# Fitting an antibody Fv to a bacterial KTSC domain-containing protein

## The starting design

The starting design is an antibody Fv whose heavy chain (HC) and light chain (LC) both rest against a bacterial KTSC domain-containing protein. All structures and binding effects here are computed estimates, untested by experiment.

Target sequence: MNREYVNSKMIKSIGYHQATSTLEIEFNSGAVWQYFDFPESCWYDFKGAESHGKFFHSSIKGQYVESHVG

Starting design: VH: QVQLVQSGAEVKKPGASVKVSCKASGYIFTNYFMHWVRQAPGQGLEWMGTIFPDDGQKNYAQKFQGRVSMTRDTSTSTVYMELSSLRYEDTAVYYCARPYNVRLNPGRYRYAAALDYWGQGTLVTVSS VL: QSVLTQPASVSGSPGQSITISCTGTSSDKVLINSLSWYQQHPGKAPKLMIYEVSKRPSGVSSRFSGSKSGNTASLTISGLQAEDEADYYCFSITRNGQRVFGGGTKLTVL

This is the structural model for those sequences.
Amino acid sequence: MNREYVNSKMIKSIGYHQATSTLEIEFNSGAVWQYFDFPESCWYDFKGAESHGKFFHSSIKGQYVESHVG
Amino acid sequence: QVQLVQSGAEVKKPGASVKVSCKASGYIFTNYFMHWVRQAPGQGLEWMGTIFPDDGQKNYAQKFQGRVSMTRDTSTSTVYMELSSLRYEDTAVYYCARPYNVRLNPGRYRYAAALDYWGQGTLVTVSS
Amino acid sequence: QSVLTQPASVSGSPGQSITISCTGTSSDKVLINSLSWYQQHPGKAPKLMIYEVSKRPSGVSSRFSGSKSGNTASLTISGLQAEDEADYYCFSITRNGQRVFGGGTKLTVL
């Protein structure tokens, strides 16, 4: 999955696979997590968010099936 | 009350297409993925794919890639599953199903992978 | 081929406990922690019995419980009753965003 770097104290990079509705986040800790059934419209909101960390806490964390992949 | 009501039984010839509808009520239609699952007579359950009604985004099972098309009409709260190039082995009951919504705290929910609400099923028979 | 393997059938007597297993590829494909169980009586749509391995939705009897060990999830039915005779399916998501049902287990109450 292709990720793009972001400017965040918590998040290093973010990526999205449209055909499977899967969000992937690499955290600055080095952890990589996937989030399933993440709508593409929410991906554009996340990508364009002024604060990726605040968006993650308010709109992603704990709201989707997740898997630690790295 | 959440309800998923499907279109009636269909008989099709090999090579034809079938389009099954699933009308949702009792919840905010655009907030939930809708899944399609089929079951051939005497066989197990088989996941076909899912659609997100808000933007029409789809995720199809690899087995059905190229033969299945899922669409929706938000004005009627209806999803559709169309299966083309029908074969005898496509004879099955086709279900729509919605994900379980886990309550965390007042006003906070998350989606589970589990499917809680199911339509009544639509028998599609492929015969010559 | 299903990546979730269930026994084809199990049987038990009224009042006994029985366990149905569902085994998947833990490290590579199946997210065992998201696994759910469904009961299906003939001619009916499936009913969700257990989600996320061990959680019961509202209205499901506490006679039904779920657990996991490694790559294997288990559905346990205690105090077996005649109406528990049905087909049981496990279901989960894979790492590539696909979903998969187990092959199903026919429970016979003798």

Numbering runs sequentially along each chain, and binder residues are marked HC or LC.

HC F33 lies against target D37, which forms a salt bridge with LC R99. In CDR-H2, HC F52 meets target P39, and HC Q57 hydrogen-bonds to target Y16, S21 and nearby backbone. HC R110 reaches target Q63, while LC L31 and I93 rest on target F36.

Each mutant is made from, and compared with, the baseline: the best design so far.

## CDR-H2, CDR-H3 and CDR-L3

How is complex formation affected by K to I at HC position 58, R to S at HC position 110 and R to N at LC position 99?

Result: It is predicted to be strongly disfavoured. In the baseline, HC K58 grazes target Q18 and A19, HC R110 leans on target Q63, and LC R99 pairs with target D37. The mutant cannot be placed reliably, and this combination cannot show which mutation is responsible.

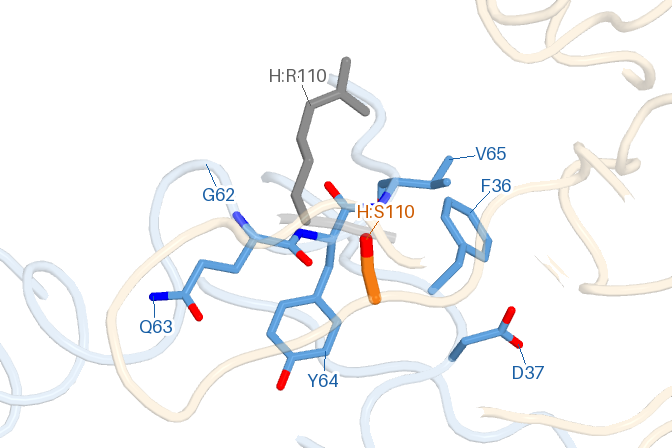
R to S at HC position 110, overlaid on the baseline pose, with the old side chain gray, the new one orange and target residues, including G62 and Q63, blue. Each close-up shows one of several predicted models, with close polar atoms joined by dashes; the description keeps to bonds found in a majority of the models.

What happens to binding with only R to N at LC position 99?

Result: Predicted binding gets much weaker. Asparagine is shorter than arginine and uncharged, so it cannot keep the salt bridge to target D37. No dependable pose remains, suggesting that this charge pair anchors the complex.

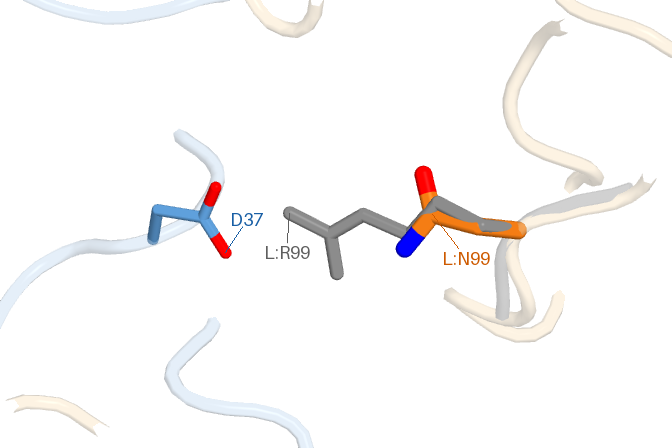
R to N at LC position 99, overlaid on the baseline pose beside target D37.

Do R to G at HC position 110 and A to S at HC position 112 make a better or a worse binder?

Result: Neither; predicted binding stays comparable, and the baseline stands. HC G110 only brushes target Q63, where arginine packs, and HC S112 loses alanine's faint contact with target V65. These CDR-H3 contacts appear to contribute little.

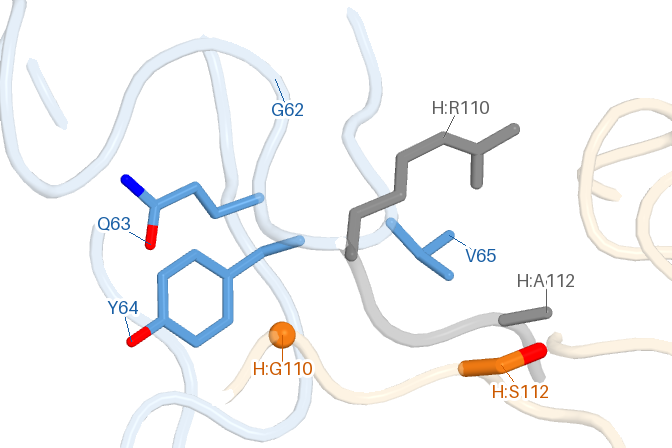
R to G at HC position 110 and A to S at HC position 112, near target Q63 and V65.

Is Y to L at HC position 109 with G to A at LC position 97 a gain, a loss or neutral?

Result: A predicted gain, and both mutations enter the baseline. LC A97 settles against target T20 and F36, which glycine hardly reaches. HC position 109 skims target Q63 before and after, and HC Q57 stops packing against target E40. Alanine's methyl group plausibly fills a small gap, although neither mutation is tested alone.

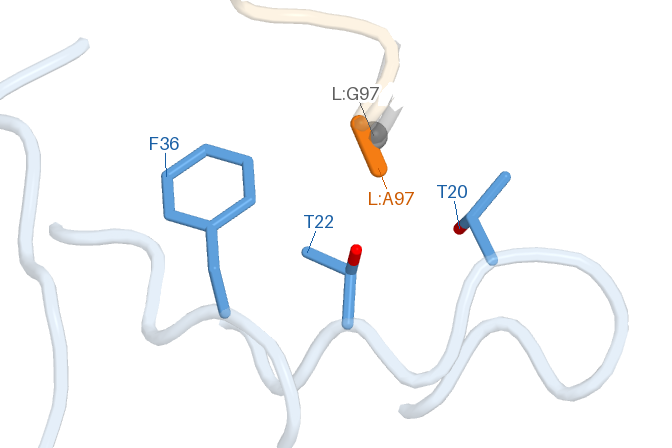
G to A at LC position 97, with target T20, T22 and F36.

Is A to D at LC position 97 good or bad news for binding?

Result: Bad news: modelled binding suffers badly. Alanine fits against target T20 and F36, whereas the aspartate mutant finds no convincing placement. Pressing a larger, charged group against an aromatic ring probably strips away its water with little compensation.

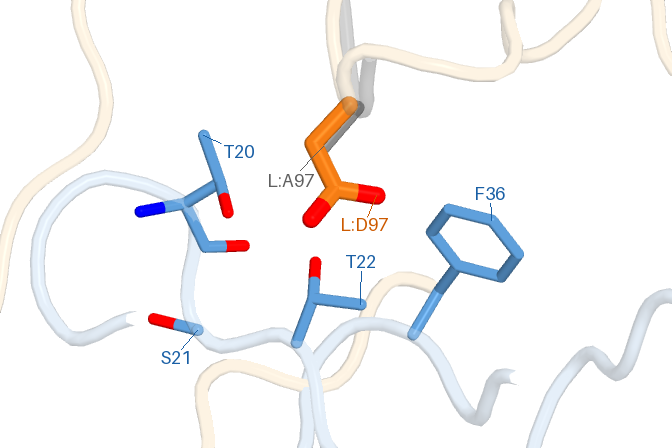
A to D at LC position 97, overlaid on the baseline pose near target T20 and F36.

What does K to T at HC position 58 do to complex formation?

Result: It is predicted to leave it essentially unaffected, so the baseline stays. Lysine grazes target A19, and threonine grazes target Q18 and A19. At this edge of the interface, the positive charge seems dispensable.

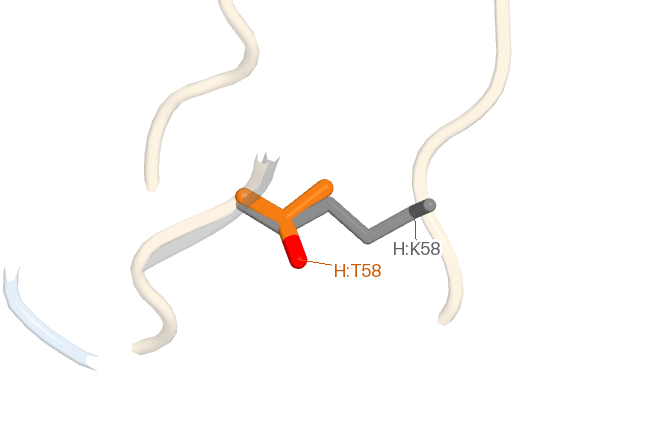
K to T at HC position 58, with no target residue close enough to draw.

What happens to binding if we go with L to F at HC position 104?

Result: Very little in the prediction, and the mutation is not kept. Leucine's marginal contact with target G62 disappears, as does the packing of HC R110 on target G62 and LC R95 on target V69. The larger ring finds no lasting partner on the target.

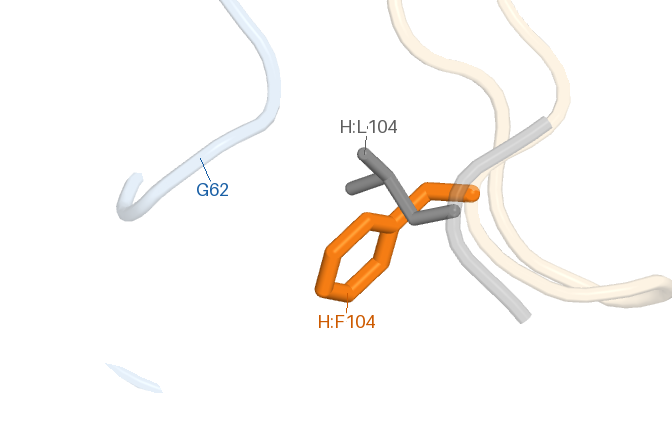
L to F at HC position 104, near target G62.

## Around target F36 and D37

Is the binder better or worse with F to S at HC position 33, F to M at HC position 52 and N to V at HC position 59?

Result: A far worse binder is predicted. The original residues lie against target D37, P39 and T20, respectively, and the mutant has no reliable pose. Removing both aromatic rings may leave the target's D37 to P39 loop unsupported, but the three effects cannot be separated.

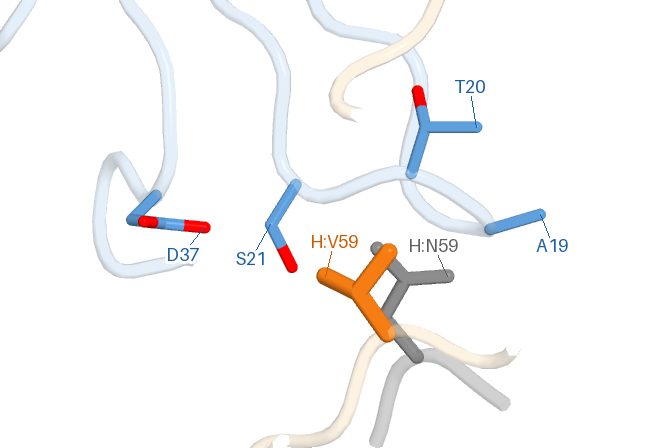
N to V at HC position 59, with target A19, T20, S21 and D37.

Would you label R to V at LC position 99 a gain, a loss or neutral?

Result: A large predicted loss. Valine offers neither the reach nor the charge to pair with target D37, and the complex becomes uncertain. With polar and nonpolar replacements both faring poorly, the missing salt bridge is the likely common cause.

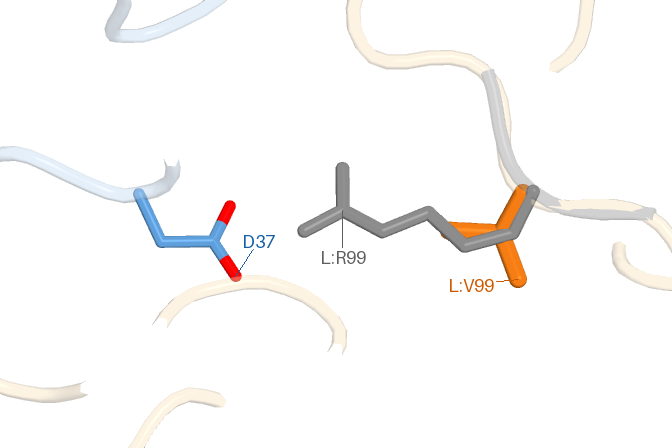
R to V at LC position 99, overlaid on the baseline pose beside target D37.

Is R to Y at LC position 95 good or bad news?

Result: Neutral news for predicted binding, so arginine stays. In this baseline it rests on target V69; tyrosine only skims target Q34 and F36, while LC I93 gains packing against target V65. These small shifts may offset each other.

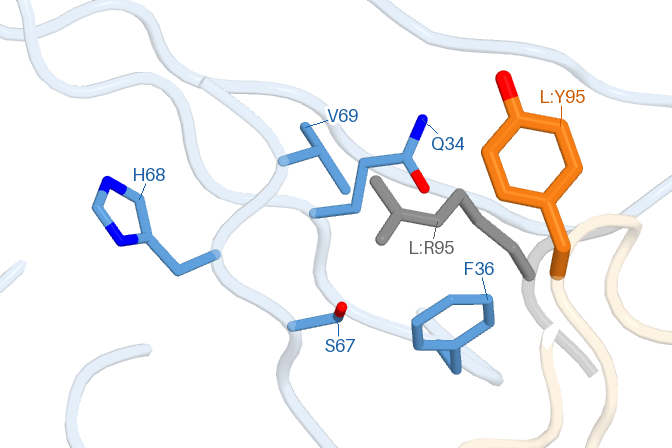
R to Y at LC position 95, with target Q34, F36, S67 and V69.

How does complex formation respond to F to W at HC position 33?

Result: It is predicted to be favoured, and this mutant becomes the baseline. Tryptophan keeps the CDR-H1 contact with target D37, extends to target S21 and hydrogen-bonds to the target D37 backbone. Its broader ring and NH donor, which phenylalanine lacks, probably explain the gain. Elsewhere, HC Q57 shifts its packing from target S21 to E40, and LC R95 trades target V69 for a hydrogen bond to target S67.

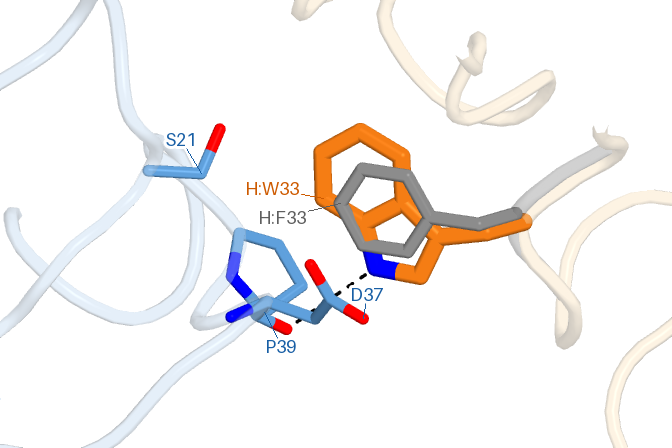
F to W at HC position 33, with target S21, D37 and P39.

What happens with S to I at LC position 34 and A to L at LC position 97?

Result: Computed binding gets much weaker. LC I34 packs against target F36 and V65, where serine only brushes V65, and LC L97 adds target T22 to alanine's contacts. HC N59 gains a hydrogen bond to target S21, but LC L31 and R95 lose their hold on target S67. The added bulk may crowd this surface, although the contacts alone do not explain so large a drop.

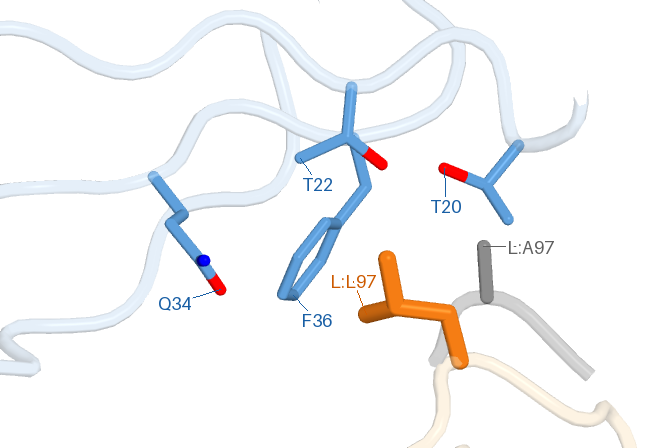
A to L at LC position 97, with target T20, T22, Q34 and F36.

Do W to L at HC position 33, F to I at HC position 52 and R to H at LC position 99 give a better or a worse binder?

Result: A much worse one, by prediction. No trustworthy pose emerges. Leucine cannot supply tryptophan's hydrogen bond, isoleucine removes the ring beside target P39, and the shorter, mostly neutral histidine is a poor partner for target D37. Any of these could contribute.

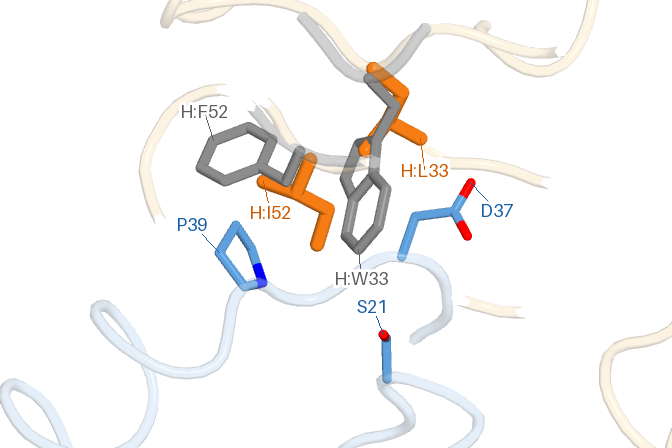
W to L at HC position 33 and F to I at HC position 52, overlaid on the baseline pose near target S21, D37 and P39.

## CDR-H3 and the interface rim

Do K to T at HC position 58, N to S at HC position 101 and R to K at HC position 108 amount to a gain, a loss or no change?

Result: A predicted gain, and all three join the baseline. HC R108 only brushes target H57, S58, K61 and Q63, whereas lysine hydrogen-bonds to the target S58 backbone and lies against target Q63. HC T58 remains peripheral, and HC position 101 has no stable contact either way. Lysine's compact charged tip may fit better here, but no mutant isolates it.

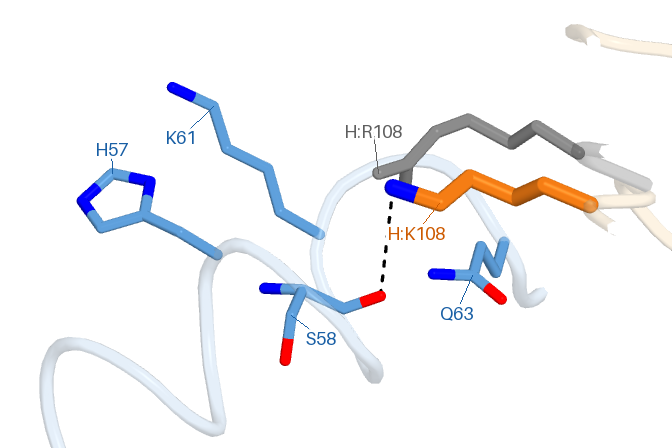
R to K at HC position 108, with target H57, S58, K61 and Q63.

What news does R to S at HC position 110 bring for binding?

Result: Neutral news in the model, and the baseline holds. Arginine's packing against target G62 and Q63 gives way to a hydrogen bond from serine to the target G62 backbone. As with glycine earlier, a long charged side chain seems unnecessary.

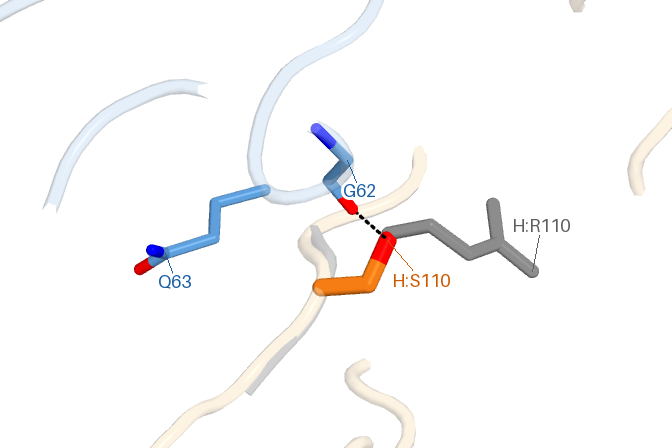
R to S at HC position 110, with target G62 and Q63.

How does complex formation fare with D to S at HC position 55 and N to D at LC position 33?

Result: It is predicted to be about the same, and neither mutation is kept. Serine loses the faint contacts of HC D55 with target E40 and S41, while LC position 33 makes no steady contact in either form. Removing a negative charge near target E40 brings no evident benefit in this pairing.

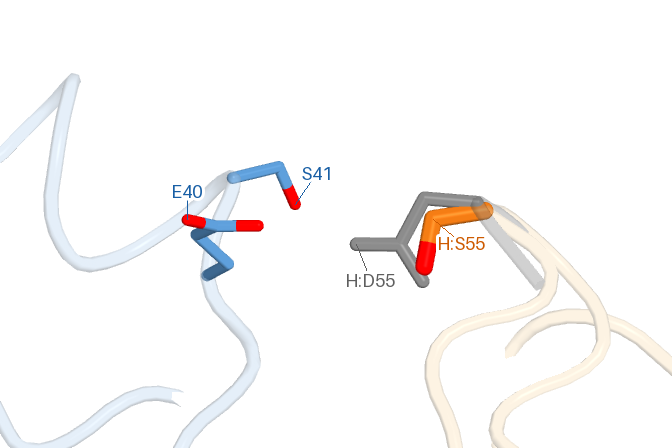
D to S at HC position 55, with target E40 and S41.

## The whole interface

The best design is the baseline established by the joint mutations at HC positions 58, 101 and 108. It carries HC W33, T58, S101, K108 and L109, plus LC A97. It is predicted to bind far better than the start, with a confidently modelled interface.

Final design: VH: QVQLVQSGAEVKKPGASVKVSCKASGYIFTNYWMHWVRQAPGQGLEWMGTIFPDDGQTNYAQKFQGRVSMTRDTSTSTVYMELSSLRYEDTAVYYCARPYSVRLNPGKLRYAAALDYWGQGTLVTVSS VL: QSVLTQPASVSGSPGQSITISCTGTSSDKVLINSLSWYQQHPGKAPKLMIYEVSKRPSGVSSRFSGSKSGNTASLTISGLQAEDEADYYCFSITRNAQRVFGGGTKLTVL

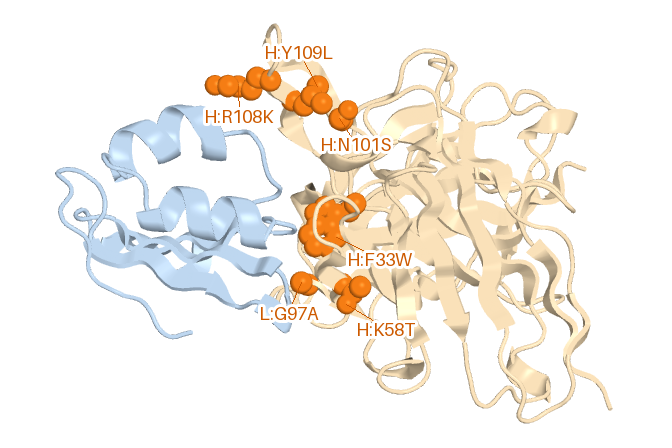
The final complex, with the target pale blue, the binder pale orange and side chains that differ from the start as orange spheres.

## What this target wants

The predictions favour a binder built around target D37, with arginine at LC position 99 for the salt bridge and tryptophan at HC position 33 for packing and a backbone hydrogen bond. HC F52 against target P39 and the hydrogen bonds of HC Q57 complete this patch, although their individual worth is untested.

Beside target F36, the favoured design keeps hydrophobic LC L31 and I93 and places a small nonpolar residue at LC position 97. Near target S58 and Q63, it has lysine at HC position 108 and a backbone hydrogen bond from HC Y111. The gains involving LC A97 and HC K108 both come from combined mutations.

The predictions argue against replacing LC R99, putting aspartate at LC position 97, enlarging LC positions 34 and 97 together, or using combinations that strip the rings from HC positions 33 and 52. HC positions 55, 58, 104, 110 and 112 and LC positions 33 and 95 appear tolerant, each accepting a substitution with little expected effect on binding.